Redesigning a nanobody against an Xre/MbcA/ParS-like antitoxin domain

The target was an antitoxin Xre/MbcA/ParS-like toxin-binding domain-containing protein from the Terrabacteria group, possibly just one domain of it.

Target sequence: MNRLLEHTILAAHDPATGRFDASRLAKALNLTTKEMADILHRTPRGLLKNPDSQQLQSEMARIVQMIVQLRELLDGSMEYVRIWLRSPHPDLGGRTPLSYLIEGKPEVVEALIYAYEVGQPG

Starting nanobody: QLQLVESGGGLVQAGGSMRLSCAASGFTLTGAMGWHRQAPGKQRELVAKIRSGRTSYDDSVKGRFTISRDNTKNTVYLQMNSLKVEDTAVYYCAALAFVDTVLRTYWGQGTQVTVSS

Folding the sequences together gives this model.
């Protein structure tokens, strides 16, 4: 099994169906329904109606993959992951990683996580 | 003051062993850590890293080098065995850590390891 999936799948997916559930993912990341809906390009009402929609699965898998990678870098701490999402970062011009996810630019967040993986001079 | 301080480097004969230490000062080690090295005229390269209790190594050092950490001493180690002349480099400690809610990679100033034939 892909190790990146084990920790977050157990928190973010519906065990009865095996699909990611947007309400569970929002709870795991301490996000509001509106924040998660914005990330997934849905209205809050539409998201709550169909939180495990097949059309959302690839977008949620992308988010889960980056979160699992970051959690592993942070000694398994979801608490530090949640702090990181909301913290202004100098390499993001003082914006938060969450603001880029909401804007529909997950590749910016992935690049920052990748930079942590490969290290940078301080 | 926030810093990583490497120690334990020096001169050693080929086939010998050496242990490097890296102590964090002014912050607690909370994330991934690693050792990098830079040989003369080469780019800095990752040698070993540890995250969430898992270790990984560059192919050139597998079976010879071991990374470990001691959280009670806020320190990471690199045990280097069966040293080769090719291992001669400045060795740098790196750590991923939060300071005032900002996640950054911190680097030490390096320690010289010289392996003589």
């Amino acid at each position: 099994m892909n190790r990146l999936l084990e920790h977050t799948i157990l928190a973010a997916h519906d065990p009865a169906t095996g699909r990611f559930d947007a309400s569970r993912l929002a709870k795991a990341l301490n996000l509001t329904t509106k924040e998660m809906a914005d990330i997934l390009h849905r209205t809050p009402r539409g998201l709550l109606k169909n939180p495990d929609s097949q059309q959302l699965q690839s977008e949620m898998a992308r988010i889960v993959q980056m979160i699992v990678q970051l959690r592993e870098l942070l000694d398994g701490s979801m608490e530090y992951v949640r702090i990181w999402l909301r913290s202004p970062h100098p390499d993001l011009g003082g914006r938060t990683p969450l603001s880029y996810l909401i804007e529909g630019k997950p590749e910016v967040v992935e690049a920052l996580i990748y930079a942590y993986e490969v290290g940078q001079p301080g | 003051q926030l810093q990583l301080v490497e120690s334990g480097g020096g001169l050693v004969q080929a086939g010998g062993s050496m242990r490097l230490s890296c102590a964090a000062s002014g912050f607690t080690l909370t994330g991934a850590m690693g050792w990098h090295r830079q040989a003369p005229g080469k780019q800095r390269e990752l040698v070993a890293k540890i995250r969430s209790g898992r270790t990984s190594y560059d192919d050139s050092v597998k079976g010879r080098f071991t990374i470990s950490r001691d959280n009670t001493k806020n320190t990471v180690y690199l045990q280097m065995n069966s040293l080769k002349v090719e291992d001669t480099a400045v060795y740098y400690c790196a750590a991923l850590a939060f300071v005032d809610t900002v996640l950054r990679t911190y680097w030490g100033q390096g320690t010289q390891v010289t392996v003589s034939s």

The site was largely helical, with a hydrophobic patch formed by the target's Leu73, Leu74, Tyr80, Ile83, Trp84 and Tyr116. The starting nanobody covered it with CDR3 and part of CDR1, while CDR2 offered positive charges to the target's Glu72 and Glu117. Numbering is sequential along each chain and follows no antibody scheme.

Every structure and outcome here came from computer prediction, and nothing was measured in a lab. Each round made replacements in the best design so far and was judged against it.

1. The nanobody received arginine in place of Thr30, which lay against the target's Tyr80, and tyrosine in place of Leu96, which touched the target's Leu73 and Tyr116. Predicted affinity fell sharply, and the starting design stayed. No reliable binding arrangement emerged, so there were no contacts to explain the fall. Either larger, polar side chain may have fitted the hydrophobic patch poorly.

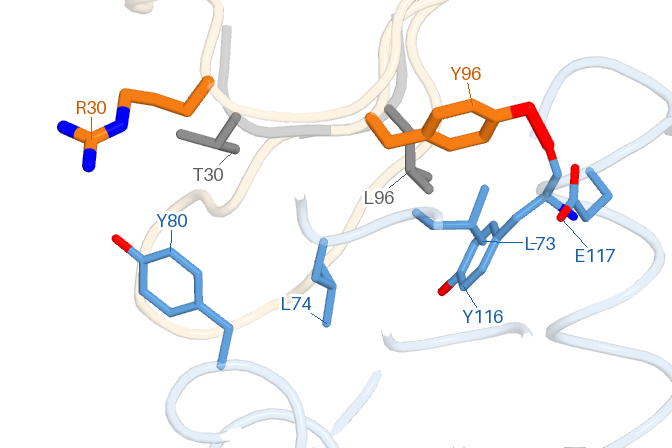
Tyrosine in place of Leu96 and arginine in place of Thr30 near the target's Leu73, Tyr80 and Tyr116, with old side chains gray, new ones orange and target residues blue. Each close-up shows one of several predicted models, with close polar atoms joined by dashes; a bond that most other predictions lack is treated as absent in the text.

2. Lysine went in place of Arg51, which formed salt bridges with the target's Glu72 and Glu117, and isoleucine in place of Thr105, which grazed the target's Tyr116. This variant was expected to be a stronger binder, and both replacements were carried forward. Lys51 kept both bridges and also rested against Glu72, while Ile105 met the target's Tyr116 and Gly119. The nanobody's Lys49 gained a hydrogen bond to the backbone of target Glu117. Closer packing with the charge pairs intact probably helped, though the credit could belong to either replacement.

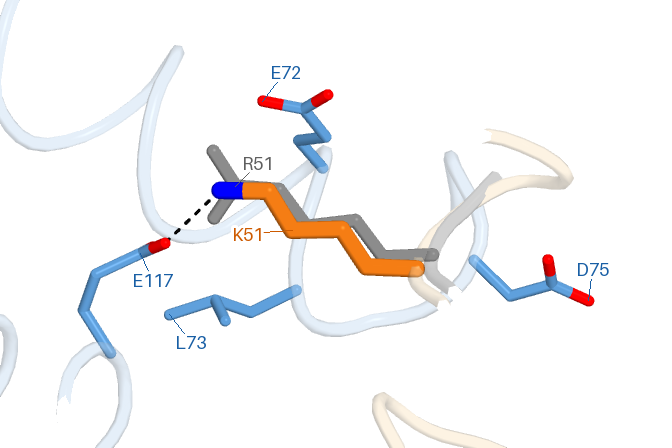
Lysine in place of Arg51, beside the target's Glu72 and Glu117.

3. Next came proline in place of Ser52, which hydrogen-bonded to the target backbone at Glu72 and Gly76, and asparagine in place of Thr101, which touched the target's Ile83 and bonded through its own backbone to the target's Ser87. The pair scored far below the best design so far. Pro52 made no lasting contact, and Asn101 kept Ile83 but lost Ser87. Despite new packing elsewhere in CDR3, the nanobody's Ala32 let go of target Leu73, and its Lys49 lost a salt bridge to target Glu117. Proline cannot donate a hydrogen bond and restricts the backbone, which may have unsettled the neighboring contacts.

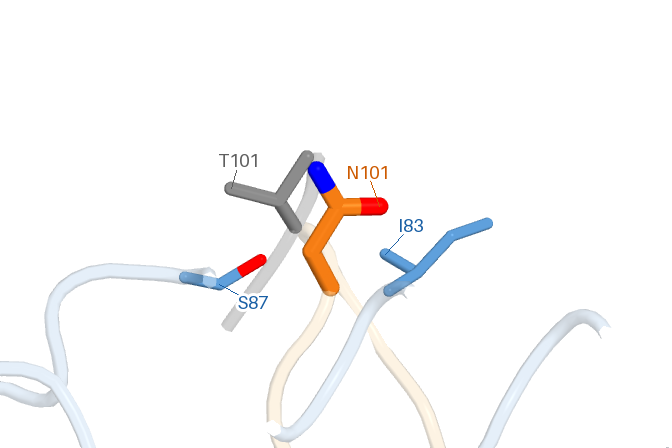
Asparagine in place of Thr101, with the target's Ile83 and Ser87.

4. This round put valine in place of Leu96, which contacted the target's Leu73 and Tyr116, and phenylalanine in place of Leu103, which nestled among the target's Leu74, Trp84 and Tyr116 and made backbone hydrogen bonds to its His89 and Tyr116. Predicted affinity dropped steeply, and the complex could not be modelled with confidence. Both new side chains were hydrophobic, which suggested that shape mattered here as well as oily character.

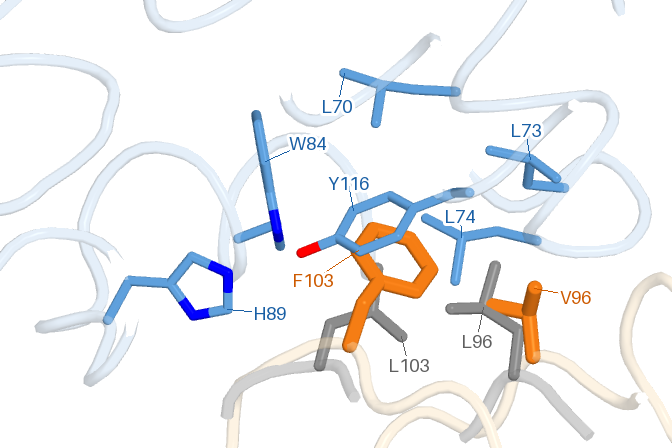
Phenylalanine in place of Leu103 and valine in place of Leu96, among the target's Leu73, Leu74, Trp84 and Tyr116.

5. Isoleucine was tried in place of Ser52, the partner of the target backbone at Glu72 and Gly76, with proline in place of Phe98, which spanned the target's Leu74, Tyr80 and Trp84. The result was expected to be a much weaker binder. Ile52 touched the target's Glu72 and Asp75 without hydrogen bonding, Pro98 reached only Tyr80, and the nanobody's Trp107 left target Gly119. Losing polar bonds and aromatic packing together was the likely cost.

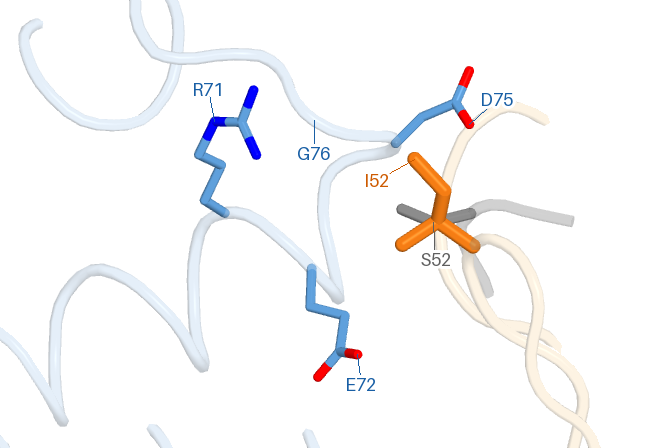
Isoleucine in place of Ser52, near the target's Glu72, Asp75 and Gly76.

6. The same positions took asparagine in place of Ser52 and leucine in place of Phe98, again changing the partners of the target's backbone and aromatic patch. Predicted affinity fell, and neither was kept. Asn52 hydrogen-bonded to the target's Glu72 and touched its Asp75, but missed its Gly76. Leu98 met the target's Tyr80 and Ile83 while giving up Leu74 and Trp84, and the nanobody's Trp107 again left target Gly119. Partly preserving the original chemistry may explain why the loss was milder than in round 5.

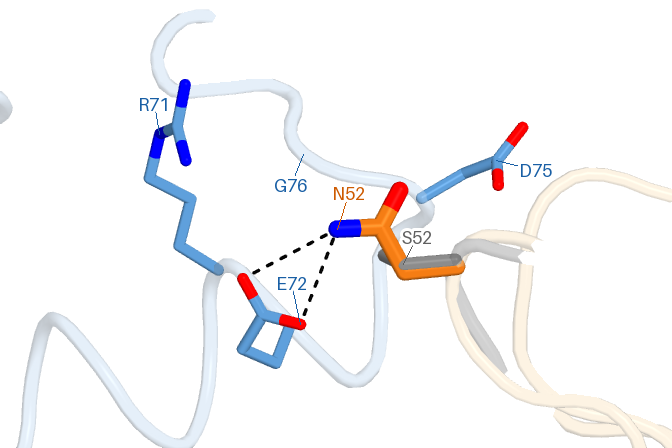
Asparagine in place of Ser52, near the target's Glu72, Asp75 and Gly76.

7. Leucine went in place of Thr30, by now only brushing the target's Leu74, Asp75 and Tyr80, and glutamate in place of Ile105, which lay on the target's Tyr116 and Gly119. The variant scored above the best design so far and succeeded it. Glu105 kept Gly119 and hydrogen-bonded to the backbone of target Gln120. Leu30 merely grazed Asp75, but its CDR1 neighbors engaged, Thr28 with Tyr80 and Leu29 with both Leu74 and Tyr80. The new bond, the resettled loop or both apparently outweighed a lost salt bridge between the nanobody's Lys49 and target Glu117.

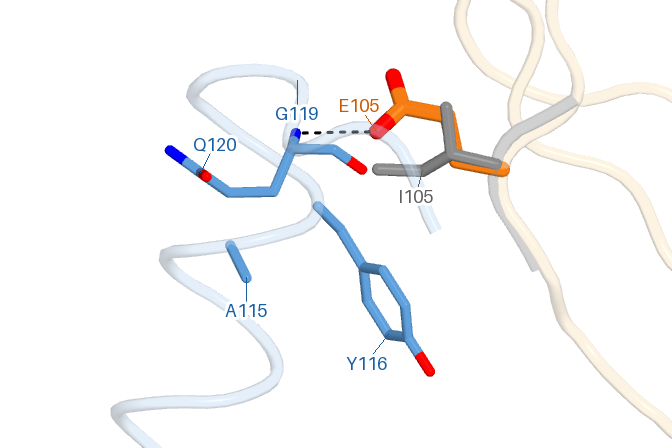
Glutamate in place of Ile105, beside the target's Tyr116, Gly119 and Gln120.

8. The updated nanobody received phenylalanine in place of Leu30, which skimmed the target's Asp75, and glycine in place of Leu103, which sat against the target's Leu74, Trp84 and Tyr116. A large fall in predicted affinity followed, with no dependable placement on the target. Glycine has no side chain and plausibly left a hydrophobic gap, although Phe30 could also have contributed.

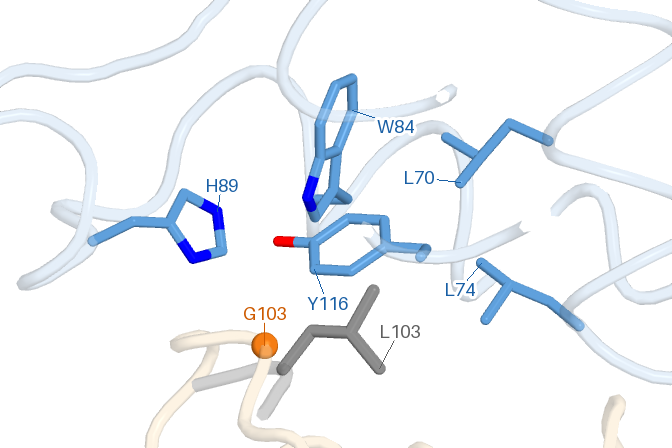
Glycine in place of Leu103, overlaid on the earlier design's pose near the target's Leu74, Trp84 and Tyr116.

9. In CDR3, valine went in place of Phe98, which covered the target's Leu74, Tyr80 and Trp84, and phenylalanine in place of Thr101, which met the target's Ile83 and Ser87. This design was expected to be a far weaker binder. Its position was too uncertain to read contacts from, but valine may have been too short for the patch, or phenylalanine too bulky beside Ile83.

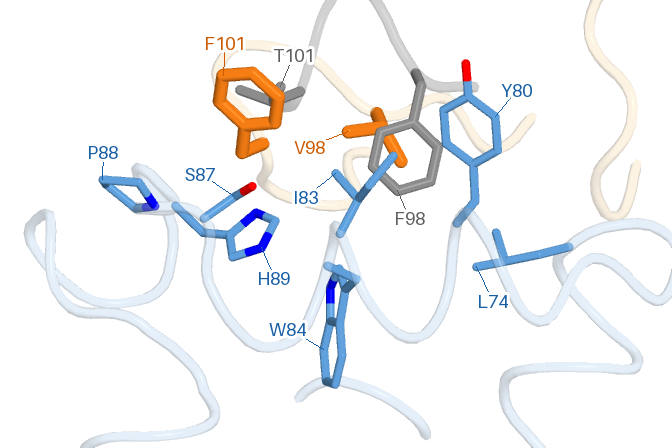
Valine in place of Phe98 and phenylalanine in place of Thr101, overlaid on the earlier pose near the target's Tyr80, Ile83, Trp84 and Ser87.

10. Serine was put in place of Ala32, which touched the target's Leu73 and shared a backbone-to-backbone hydrogen bond with it, and in place of Thr101, the partner of the target's Ile83 and Ser87. The variant scored far below the best design so far. Ser32 lost the bond and scarcely reached Leu73, while Ser101 held Ser87 but lost Ile83. An added hydroxyl at one position and a missing methyl at the other may have been enough to loosen the fit.

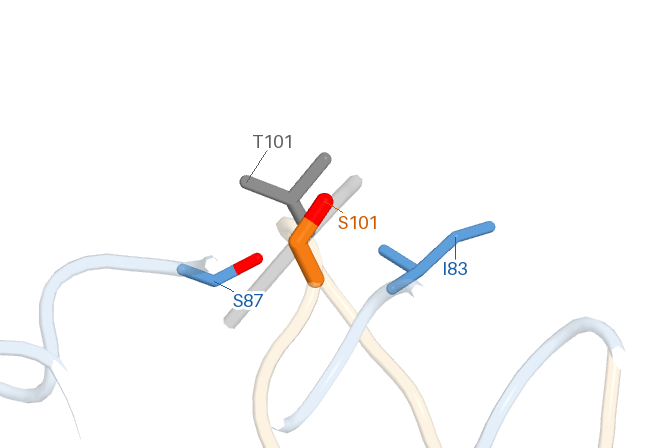
Serine in place of Thr101, with the target's Ile83 and Ser87.

11. Leucine came in place of Lys51, which touched the target's Glu72 and formed a salt bridge with its Glu117, and glutamine in place of Glu105, which met the target's Gly119 and the backbone of its Gln120. Predicted affinity fell a long way. Leu51 rested on the target's Glu72 and Leu73 with no salt bridge, and Gln105 kept only Gly119. The nanobody's Ala32, Lys49 and Ser52 lost contacts too. Removing a positive charge from between acidic residues was a likely cause, though the missing Gln120 bond may also have mattered.

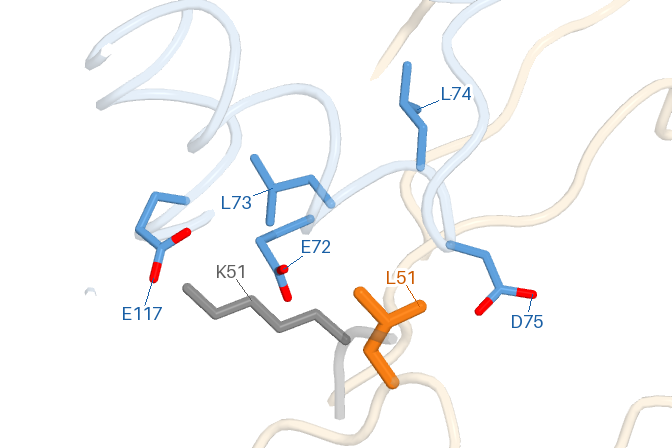
Leucine in place of Lys51, near the target's Glu72, Leu73 and Glu117.

12. Tyrosine went in place of both Thr28, which leaned on the target's Tyr80, and Leu103, which contacted the target's Leu74, Trp84 and Tyr116. The prediction was for a much weaker binder, with no trustworthy structure of the complex. As in round 4, an aromatic ring may have been too large for the space that leucine occupied.

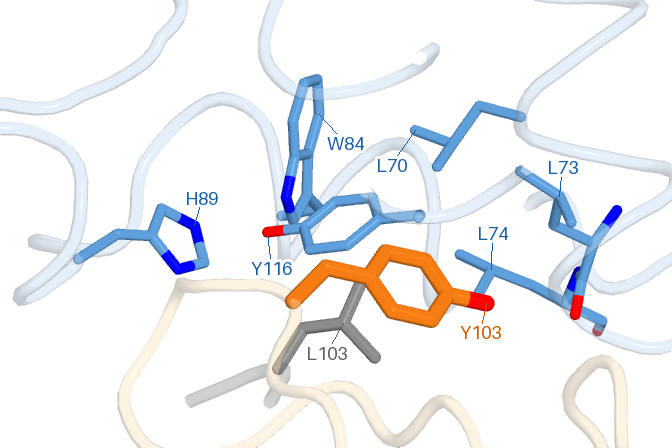
Tyrosine in place of Leu103, overlaid on the earlier pose among the target's Leu74, Trp84 and Tyr116.

13. This round paired tryptophan in place of Phe98 with aspartate in place of Leu103. Both old residues touched the target's Leu74 and Trp84. Predicted affinity plunged, and the binding geometry was left unresolved. Burying a negative charge among hydrophobic residues was probably costly, and the larger ring may have added crowding.

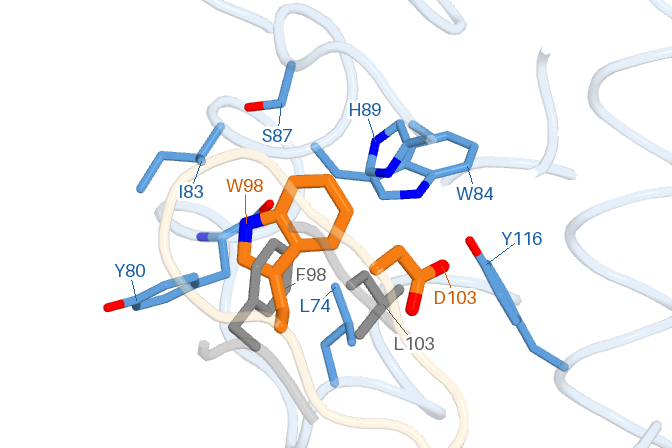
Tryptophan in place of Phe98 and aspartate in place of Leu103, overlaid on the earlier pose near the target's Leu74, Tyr80, Trp84 and Tyr116.

14. Isoleucine was tried in place of Ala32, which sat against the target's Leu73, and valine in place of Lys49, which hydrogen-bonded to the target backbone at Tyr116 and Glu117. The pair scored far below the best design so far and gave no convincing complex. Isoleucine might have pushed the paired backbones apart, while valine's side chain could not have supplied lysine's hydrogen bonds.

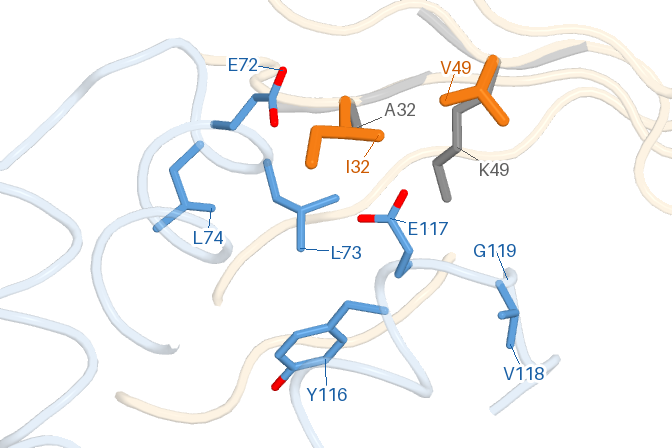
Valine in place of Lys49 and isoleucine in place of Ala32, overlaid on the earlier pose near the target's Leu73, Tyr116 and Glu117.

15. Phenylalanine went in place of Leu29, which touched the target's Leu74 and Tyr80, and serine in place of Arg104, which had no consistent partner on the target. Predicted affinity was essentially unchanged, and neither was adopted. Phe29 kept leucine's contacts and added the target's Ser77, while Ser104 stayed unengaged. The nanobody's Lys51 regained a salt bridge with target Glu72, but its Thr28 left Tyr80, so gains and losses may have cancelled.

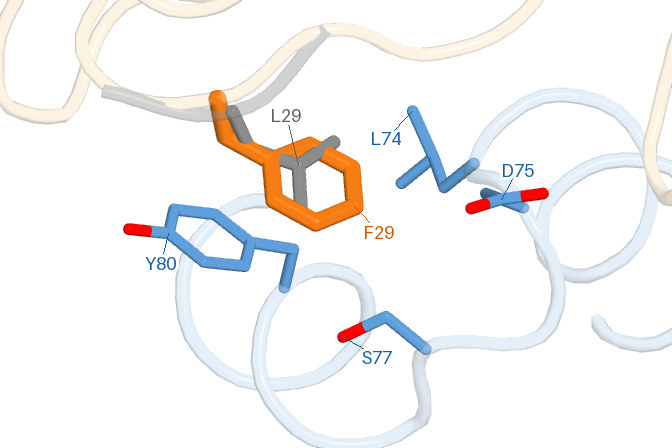
Phenylalanine in place of Leu29, beside the target's Leu74, Ser77 and Tyr80.

16. The nanobody took tyrosine in place of Leu29 and arginine in place of Phe98. Both old residues lay on the target's Leu74 and Tyr80, with Phe98 also reaching its Trp84. This variant was expected to be a far weaker binder and could not be placed reliably. Since position 29 had tolerated a ring in round 15, arginine's charge on the hydrophobic patch was the likelier cause, though tyrosine's hydroxyl could not be ruled out.

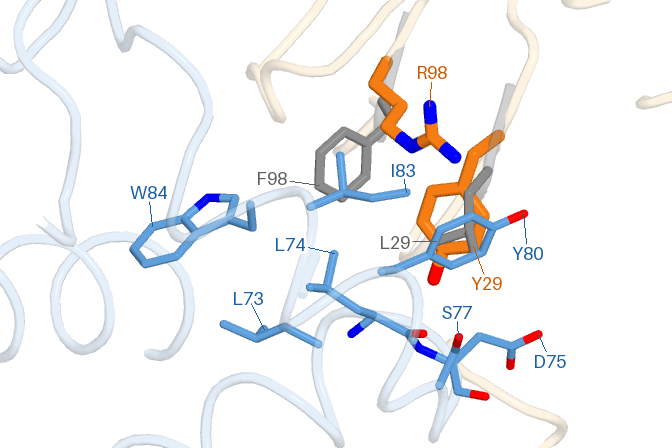
Tyrosine in place of Leu29 and arginine in place of Phe98, near the target's Leu74, Tyr80 and Trp84.

The best design overall came from round 7. It carried leucine in place of Thr30, lysine in place of Arg51 and glutamate in place of Thr105. Its interface was modelled with confidence, and it was expected to be a much stronger binder than the starting nanobody.

Final nanobody: QLQLVESGGGLVQAGGSMRLSCAASGFTLLGAMGWHRQAPGKQRELVAKIKSGRTSYDDSVKGRFTISRDNTKNTVYLQMNSLKVEDTAVYYCAALAFVDTVLREYWGQGTQVTVSS

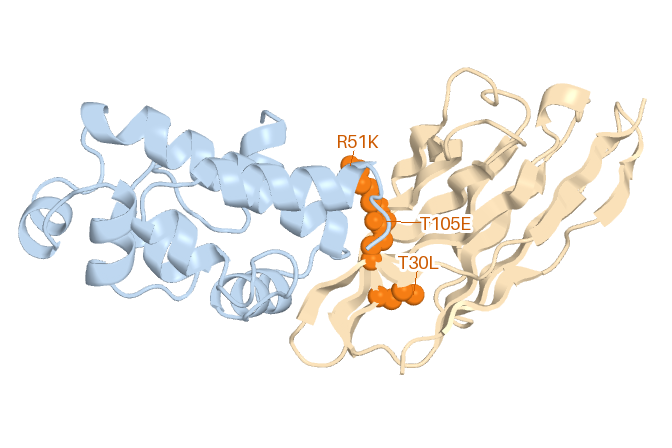
The whole final complex, with the target pale blue, the nanobody pale orange and the side chains that differ from the start as orange spheres.

Against this target, the predictions favored a closely fitted hydrophobic center in CDR3: Leu96 on the target's Leu73 and Tyr116, Phe98 on its Leu74, Tyr80 and Trp84, and Leu103 on its Leu74, Trp84 and Tyr116. Around that center they favored a small Ala32 against target Leu73, Thr101 beside target Ile83, and a hydrophobic residue, leucine or phenylalanine, at nanobody position 29.

At the polar rim, they favored lysines at nanobody positions 49 and 51 facing the target's Glu117, with Ser52 bonding to the target backbone. The nanobody's Arg54, never varied, paired with target Glu72 despite lying near the like-charged target Arg3. The best design also used Glu105 to reach the backbone of target Gln120.

The predictions disfavored variants that resized or charged the hydrophobic center, enlarged Ala32, replaced Ser52 or Thr101, or traded the CDR2 lysines for hydrophobic residues. Because replacements always came in pairs, each preference was an inference, best supported for Phe98 and Leu103, where varied alternatives all accompanied a fall in predicted affinity.